Student: The target is a bacterial MaoC-like domain-containing protein.

Target sequence: MTGKLTFESVNCGDVLPEIKQHISQEVIWKHAVASLDYNPVHTNPEWCATAQVFGLPVPVMHGNQTMSLMTSVITDWAYSSGARLKRLEVKLIKPVPVGSTCTYGGVVSEKHPVGKGEDFVVVELWAKNQDGEQVAVGSAQVVLPSA

Starting minibinder sequence: MTRDELREIVHEQRFPVALRQGVAAGVENPFDYAEEQATDEEGIDANVDEVIAELGFDPSALERKAR

Predicted structure:
Amino acid sequence: MTGKLTFESVNCGDVLPEIKQHISQEVIWKHAVASLDYNPVHTNPEWCATAQVFGLPVPVMHGNQTMSLMTSVITDWAYSSGARLKRLEVKLIKPVPVGSTCTYGGVVSEKHPVGKGEDFVVVELWAKNQDGEQVAVGSAQVVLPSA
Amino acid sequence: MTRDELREIVHEQRFPVALRQGVAAGVENPFDYAEEQATDEEGIDANVDEVIAELGFDPSALERKAR
Repeated sequence: MTGKLTFESVNCGDVLPEIKQHISQEVIWKHAVASLDYNPVHTNPEWCATAQVFGLPVPVMHGNQTMSLMTSVITDWAYSSGARLKRLEVKLIKPVPVGSTCTYGGVVSEKHPVGKGEDFVVVELWAKNQDGEQVAVGSAQVVLPSA
Repeated sequence: MTRDELREIVHEQRFPVALRQGVAAGVENPFDYAEEQATDEEGIDANVDEVIAELGFDPSALERKAR
């Protein structure tokens, strides 16, 4: 299937394919080893049971891991088409405890025909938990190739 | 857990971790930066060596660290 995206083929209101992820302790540990961030609030269930950071008795996701999953929505959508990520901003809203099931998505909100191979779209991004609450929001500027 | 198994974990996560790092560092093209990091076999091995130095080969060590 040839689904190459171009600046011309993408429209405001286009909804990006979602990613759904169950957040197990193993999912978090994989990020911890790859990012070299071993903070016990993310990695140590016994420590969390006592410390109860955020009022939660279990570990929570790294904020950076949430950002990475939100960015994967763009990667899955446009990377094979030769897209560039020009800018990404993310606001973390709520902690994501182990056992959550999160959905990551986005929508194209703006098109900017700036020329010189720099035409870009704005993608508004979100991460929501199993209760439909936003745990993070963001926006990305994604440079797309010409048709 | 073997070194190869740990390396696979690091390799699997390297692109998304590097992408966020590139954005934070303000690199010109974070996608290209992430691709470069994800295919950098020496960088992946260095990451694995640092994990081994900190945690050994036992992922359950993460449960026991109070950091």

Tutor: Every structure and outcome here comes from computational prediction, with nothing measured in an assay.

Student: What does F15M do to the binder?

Tutor: The predicted effect is negative, so the parent stays. F15, in the binder's first helix, rests against target T75 and Y79. With methionine, the complex cannot be modelled reliably, which suggests that a flexible chain is a poor substitute for an aromatic ring here.

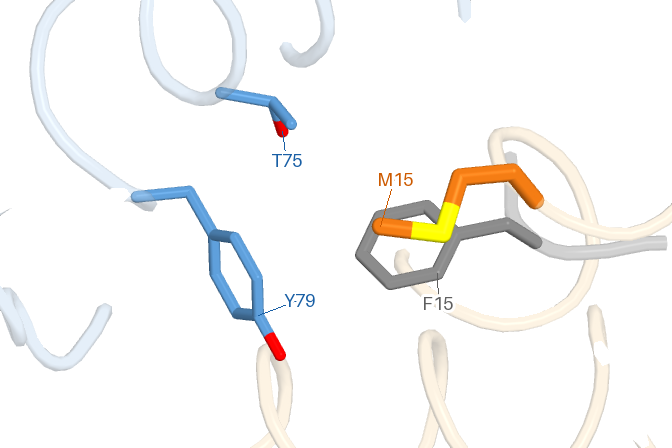
F15M beside target T75 and Y79, with the old side chain gray, the new one orange and target residues blue, as in all the close-ups. Dashes in these pictures mark polar contacts in a single prediction; the discussion ignores those that don't recur across predictions.

Student: What about L55F?

Tutor: It is predicted to be harmless but no improvement, and is not kept. Leucine and phenylalanine both lie against target Y38 from this spot in the third helix, while binder E54 loses its contact with that tyrosine. The larger hydrophobic group seems merely tolerated.

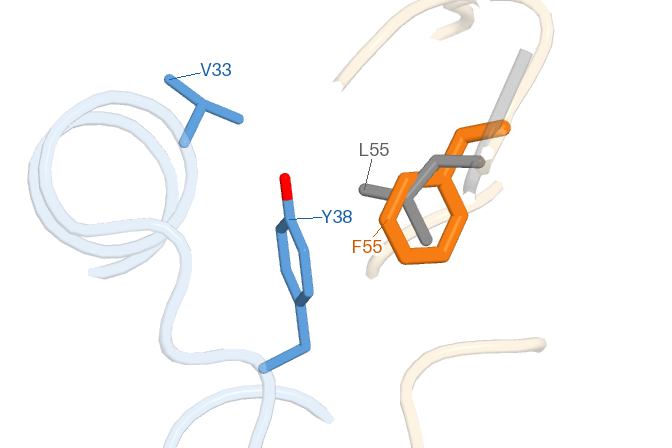
L55F with target V33 and Y38.

Student: And F15Y?

Tutor: This is predicted to be helpful and becomes the parent. Tyrosine keeps the ring against target T75 and adds a hydrogen bond to it, though the Y79 contact goes. Elsewhere, binder N29 gains a hydrogen bond to the backbone of target L85. A ring with a polar tip plausibly suits threonine, which offers both a methyl and a hydroxyl group.

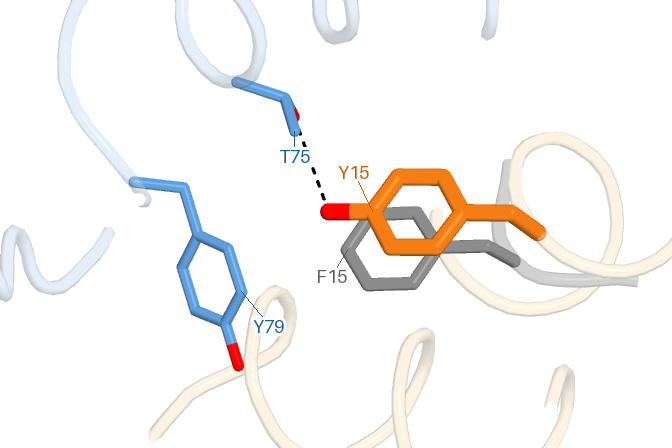
F15Y with target T75 and Y79.

Student: How does D32Q/N47D fare?

Tutor: The predicted effect is strongly negative, and both are dropped. In the parent, D32 in the second helix hydrogen-bonds to target Y79, while N47 in the third only grazes target V33, A34 and L36. The new design has no dependable placement. Weakening the Y79 bond or putting a charge near nonpolar residues could each be responsible.

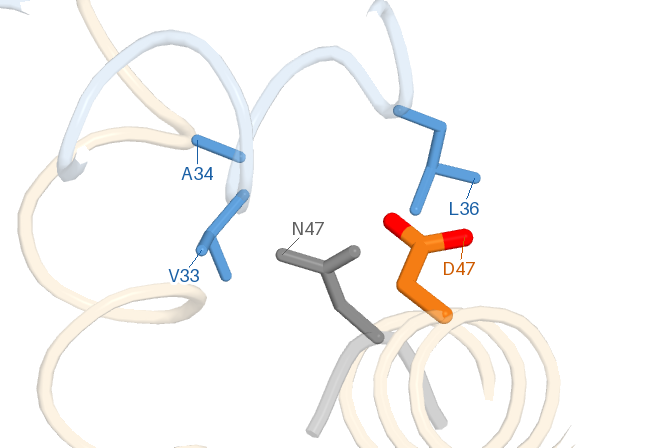
N47D with target V33, A34 and L36.

Student: What happens with E50D/P59R?

Tutor: The pair is predicted to be harmful and is left behind. Binder E50 leans on target L36, and P59, in the fourth helix, on target W29 and V33. No trustworthy arrangement emerges after the change. Aspartate may be too short, or arginine may suit that hydrophobic patch poorly, but this design cannot separate the two.

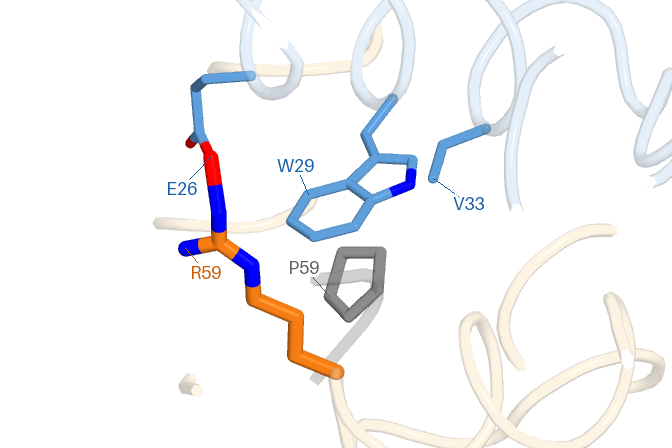
P59R with target E26, W29 and V33.

Student: What does E54R do?

Tutor: It is predicted to be very harmful, so glutamate stays. E54, in the third helix, sits against target Y38, and with arginine the binder's position becomes uncertain. I would infer that a longer, positively charged side chain fits badly here, though there are no reliable new contacts to check.

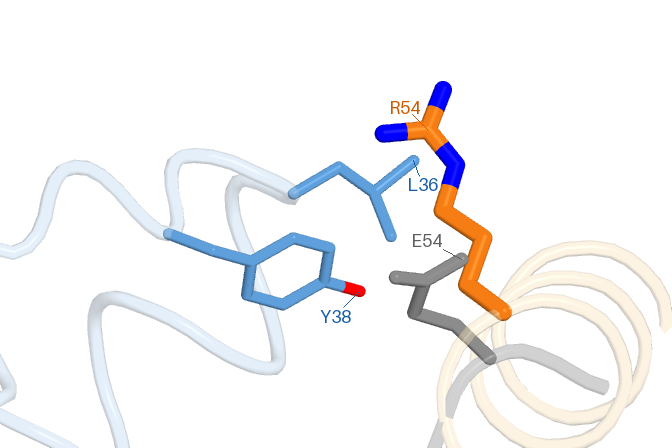
E54R with target L36 and Y38.

Student: How about R20Q/E54D?

Tutor: The predicted effect is strongly positive, giving a new parent. In the first helix, Q20 keeps the contacts R20 made with target N64 and M67 but gives up the hydrogen bond to N64. D54 stays against target Y38 and now hydrogen-bonds to it. A short carboxylate may be well placed for that tyrosine, and removing the charge at binder position 20 may also help. Neither mutation can take the credit alone.

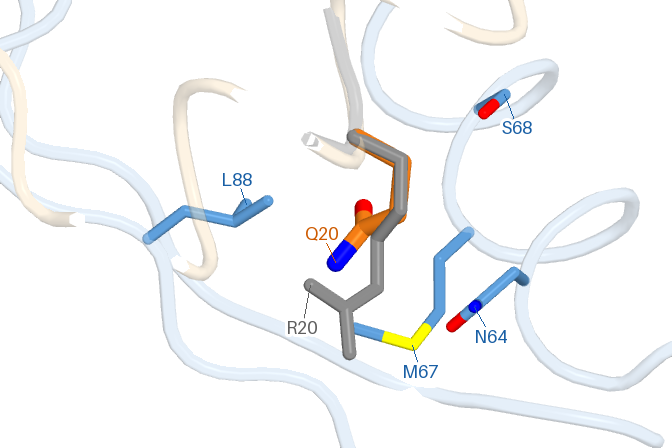
R20Q with target N64, M67, S68 and L88.

Student: What comes of E28D?

Tutor: The predicted effect is neutral, and the parent is unchanged. Either acid, in the loop after the first helix, only brushes target R84 and L85. Neighbouring binder N29 gains a hydrogen bond to the backbone of target A83, without an overall benefit.

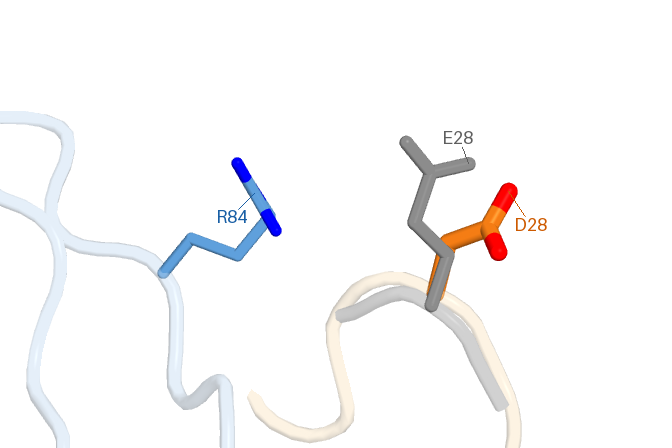
E28D with target R84.

Student: And V17S?

Tutor: It is predicted to be very harmful and is discarded. V17, in the first helix, nestles against target A34 and S35, whereas serine makes only glancing contact with them and with target S68. Binder E63 gains a backbone hydrogen bond to target N44, but that probably cannot make up for losing valine's close nonpolar fit.

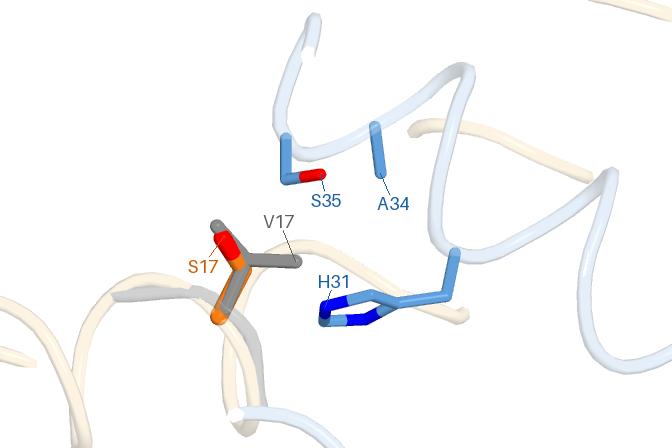
V17S with target H31, A34 and S35.

Student: What is the result of L62Y?

Tutor: A strongly negative predicted effect, so leucine remains. L62, in the fourth helix, only skims target W29 and V33, yet with tyrosine no convincing complex forms. Those light contacts don't explain so large a loss. The bulkier ring might crowd the interface or disturb the binder's own fold.

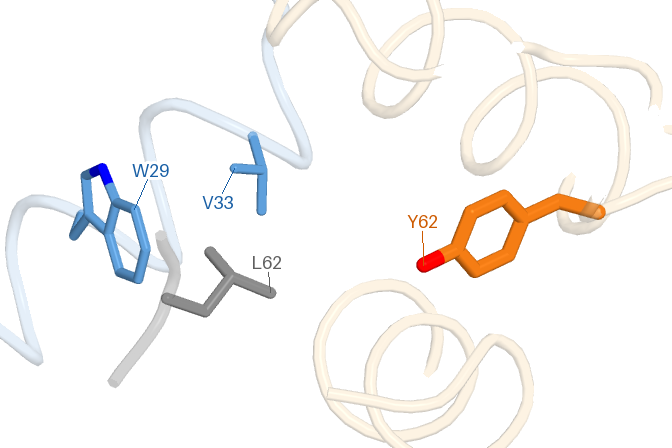
L62Y, with the variant laid onto the parent's pose, near target W29 and V33.

Student: What about E50R?

Tutor: This mutation is predicted to be helpful and is carried forward. Arginine lies against target L36 just as glutamate did, so the contacts don't explain the gain. Its long aliphatic stem may cover the leucine well, or a positive charge may be welcome in this acidic stretch of the binder.

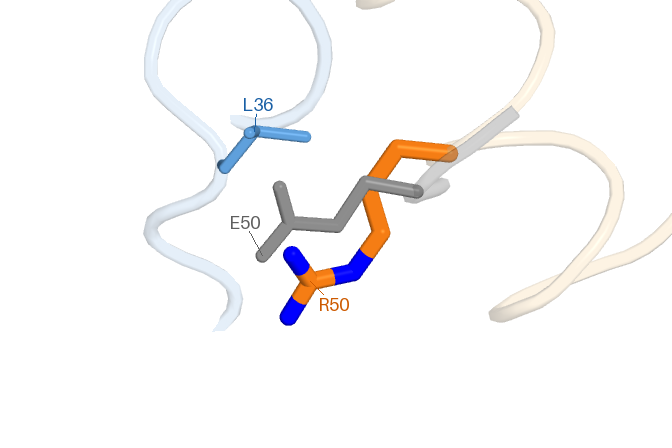
E50R with target L36.

Student: How does Q13V/P16M/E63F turn out?

Tutor: The predicted effect is positive, and all three join the parent. In the first helix, V13 keeps glutamine's contact with target K30 but loses A34. M16 retains proline's backbone hydrogen bond to target S68 and adds side-chain contact with target S68, L69 and S72. In the fourth helix, F63 settles against target W29, replacing glutamate's contacts with target Q25 and P45 and its backbone bond to T43. Binder E12 also gains a salt bridge to target K30. More nonpolar coverage is a plausible cause, though each mutation's share is unknown.

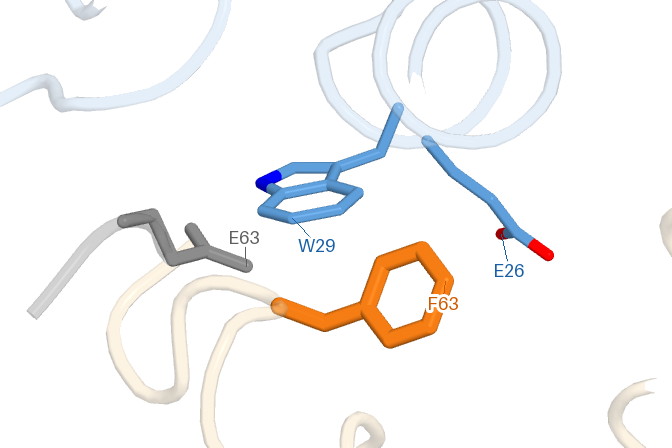
E63F, with the old binder laid onto the new pose, near target E26 and W29.

Student: What does E28D do on this parent?

Tutor: It is predicted to be harmless, without a gain, and is not adopted. Aspartate now forms a salt bridge with target R84, which glutamate hardly reached. However, binder V17 loses contact with target H31, and binder L19 with target S68. Those losses may offset the bridge, or an exposed charge pair may simply be worth little.

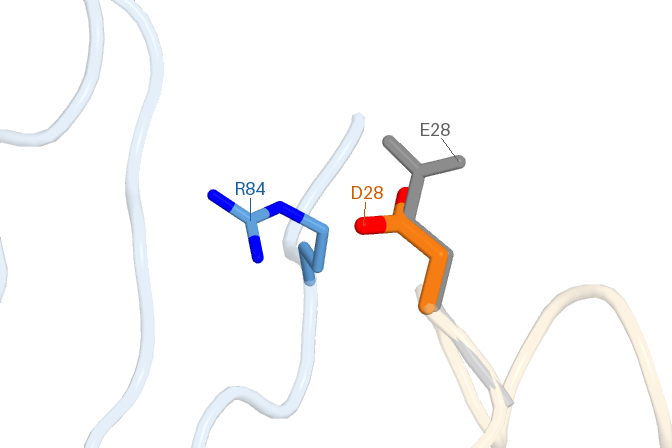
E28D with target R84.

Student: And N29R/L62N?

Tutor: The predicted effect is negative, so neither is kept. From its loop, binder N29 hydrogen-bonds to the backbone of target A83 and L85. Arginine loses those bonds and brings a positive charge close to target R84. The hydrogen bond from binder Y15 to target T75 also disappears. Binder position 62 has no lasting target contact before or after, so N29R is the likelier cause, although L62N could affect the fold.

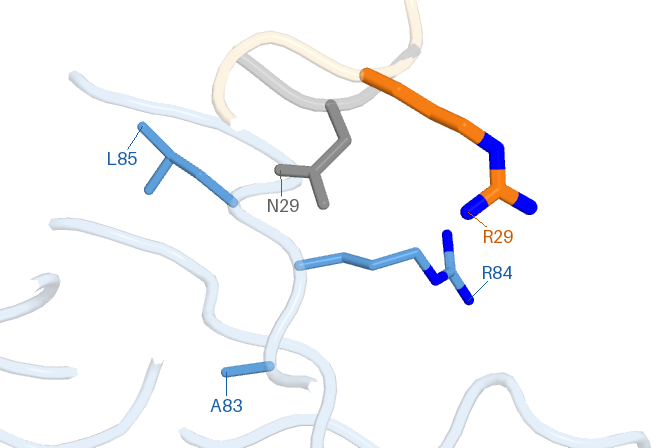
N29R with target A83, R84 and L85.

Student: What happens with S60I?

Tutor: It is predicted to be helpful and becomes the parent. Serine, in the fourth helix, makes no consistent contact, whereas isoleucine reaches target W29. Binder I9 also gains contact with target V33, and binder V13 with target H31 and A34, while binder N47 loses its hydrogen bond to the V33 backbone. A branched hydrocarbon probably helps by covering more of the tryptophan ring.

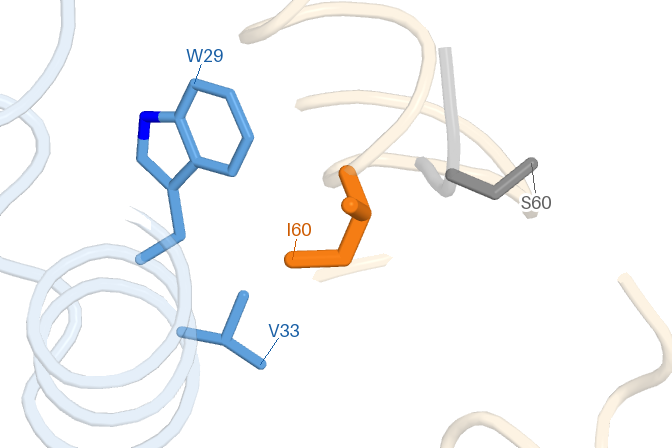
S60I with target W29 and V33.

Student: How about F31L/E35A?

Tutor: The predicted effect is neutral, and the parent stands. Both sit in the second helix. F31 touches target T71, I74, T75, Y79, A83, R84 and L85, while leucine keeps only Y79 and L85. Binder position 35 meets Y79 as either glutamate or alanine. The contacts don't explain why so much can go at no cost. Leucine may preserve what matters, or alanine may compensate.

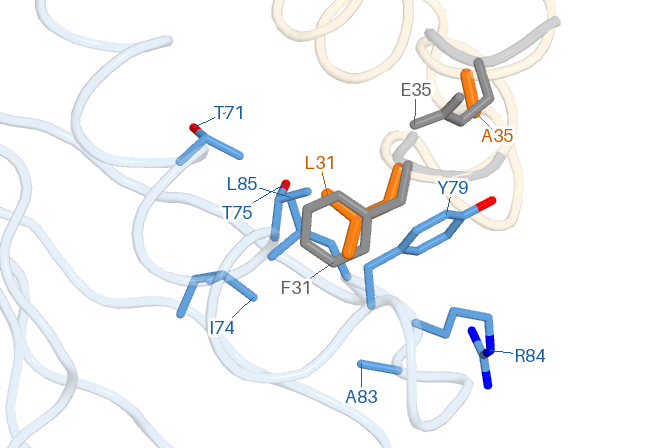
F31L/E35A with target T71, I74, T75, Y79, A83, R84 and L85.

Student: What does N47I do?

Tutor: It is predicted to be harmless but no better, so asparagine stays. Both side chains remain at the fringe of target V33, A34 and L36. Added hydrophobicity presumably earns little when the residue makes no closer contact.

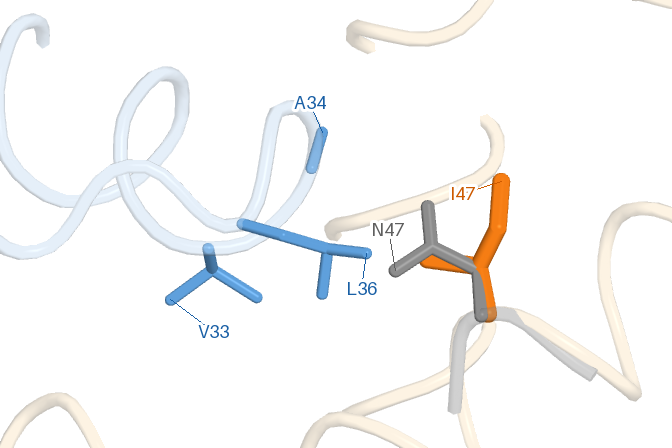
N47I with target V33, A34 and L36.

Student: How does N29G/F63M fare?

Tutor: The pair is predicted to be very harmful and is dropped. Glycine loses binder N29's hydrogen bonds to the backbone of target A83 and L85, along with its contact with R84. M63 keeps phenylalanine's contacts with target W29 and T43 but loses A32 and Y38. Binder Y15 also stops hydrogen-bonding to target T75. Two separate anchors appear to loosen, and either could account for the loss.

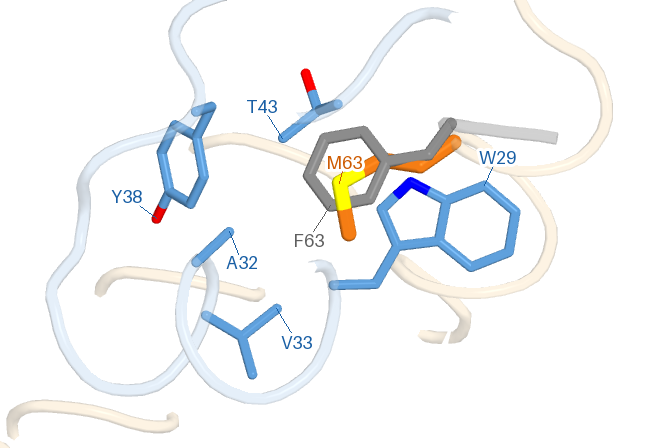
F63M with target W29, A32, V33, Y38 and T43.

Student: And V10I/L19Y/V23A?

Tutor: The predicted effect is strongly negative, and none is kept. All lie in the first helix. I10 makes firmer contact with target A34 than valine did. But Y19 loses leucine's fit against target S68 and T71 and only brushes target L88, while A23 loses valine's contact with L88. The Y15 hydrogen bond to target T75 goes too. Tyrosine may be too large and alanine too small, though their effects cannot be separated.

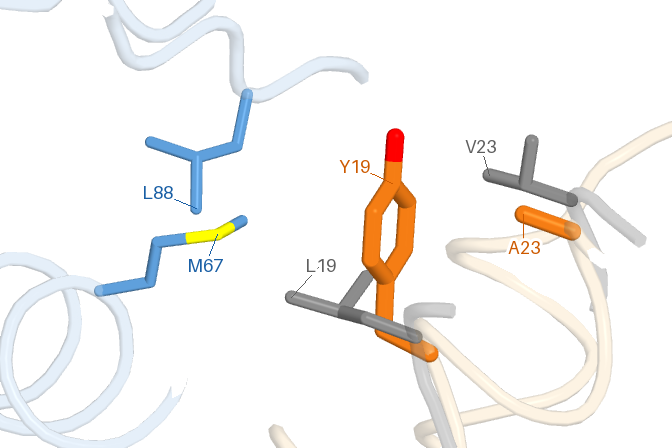
L19Y and V23A, with the old binder laid onto the new pose, near target M67 and L88.

Student: Which design is best overall?

Tutor: The one carrying Q13V/F15Y/P16M/R20Q/E50R/E54D/S60I/E63F. It is predicted to be far better than the start, and its interface is modelled with confidence.

Final sequence: MTRDELREIVHEVRYMVALQQGVAAGVENPFDYAEEQATDEEGIDANVDRVIADLGFDPIALFRKAR

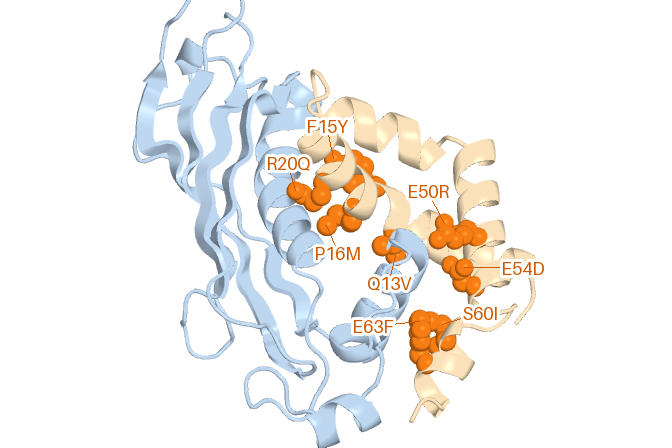
The whole final complex, with the target pale blue, the binder pale orange and the side chains that differ from the start as orange spheres.

Student: So what does this target want from a binder?

Tutor: The predictions favor a largely nonpolar first helix with well-placed polar groups. Single mutations support binder V17 against target A34 and S35, and Y15 hydrogen-bonding to target T75. The best design also places V13 by target K30, M16 by S68 and L69, L19 and Q20 by S68 and T71, and V23 by L88, though these were only changed in combination.

Further along, they favor hydrophobic cover for target W29 from binder I60 and probably F63, and arginine at binder position 50 beside target L36. Binder N29, D32 and D54 seem worth keeping for their hydrogen bonds, to the target's A83 and L85 backbone, Y79 and Y38 respectively, although that evidence also comes from grouped mutations.

At binder positions, the predictions argue against methionine at 15, serine at 17, arginine at 54 and tyrosine at 62, and more tentatively against arginine or glycine at 29. They show no gain from a salt bridge at 28, isoleucine at 47 or phenylalanine at 55.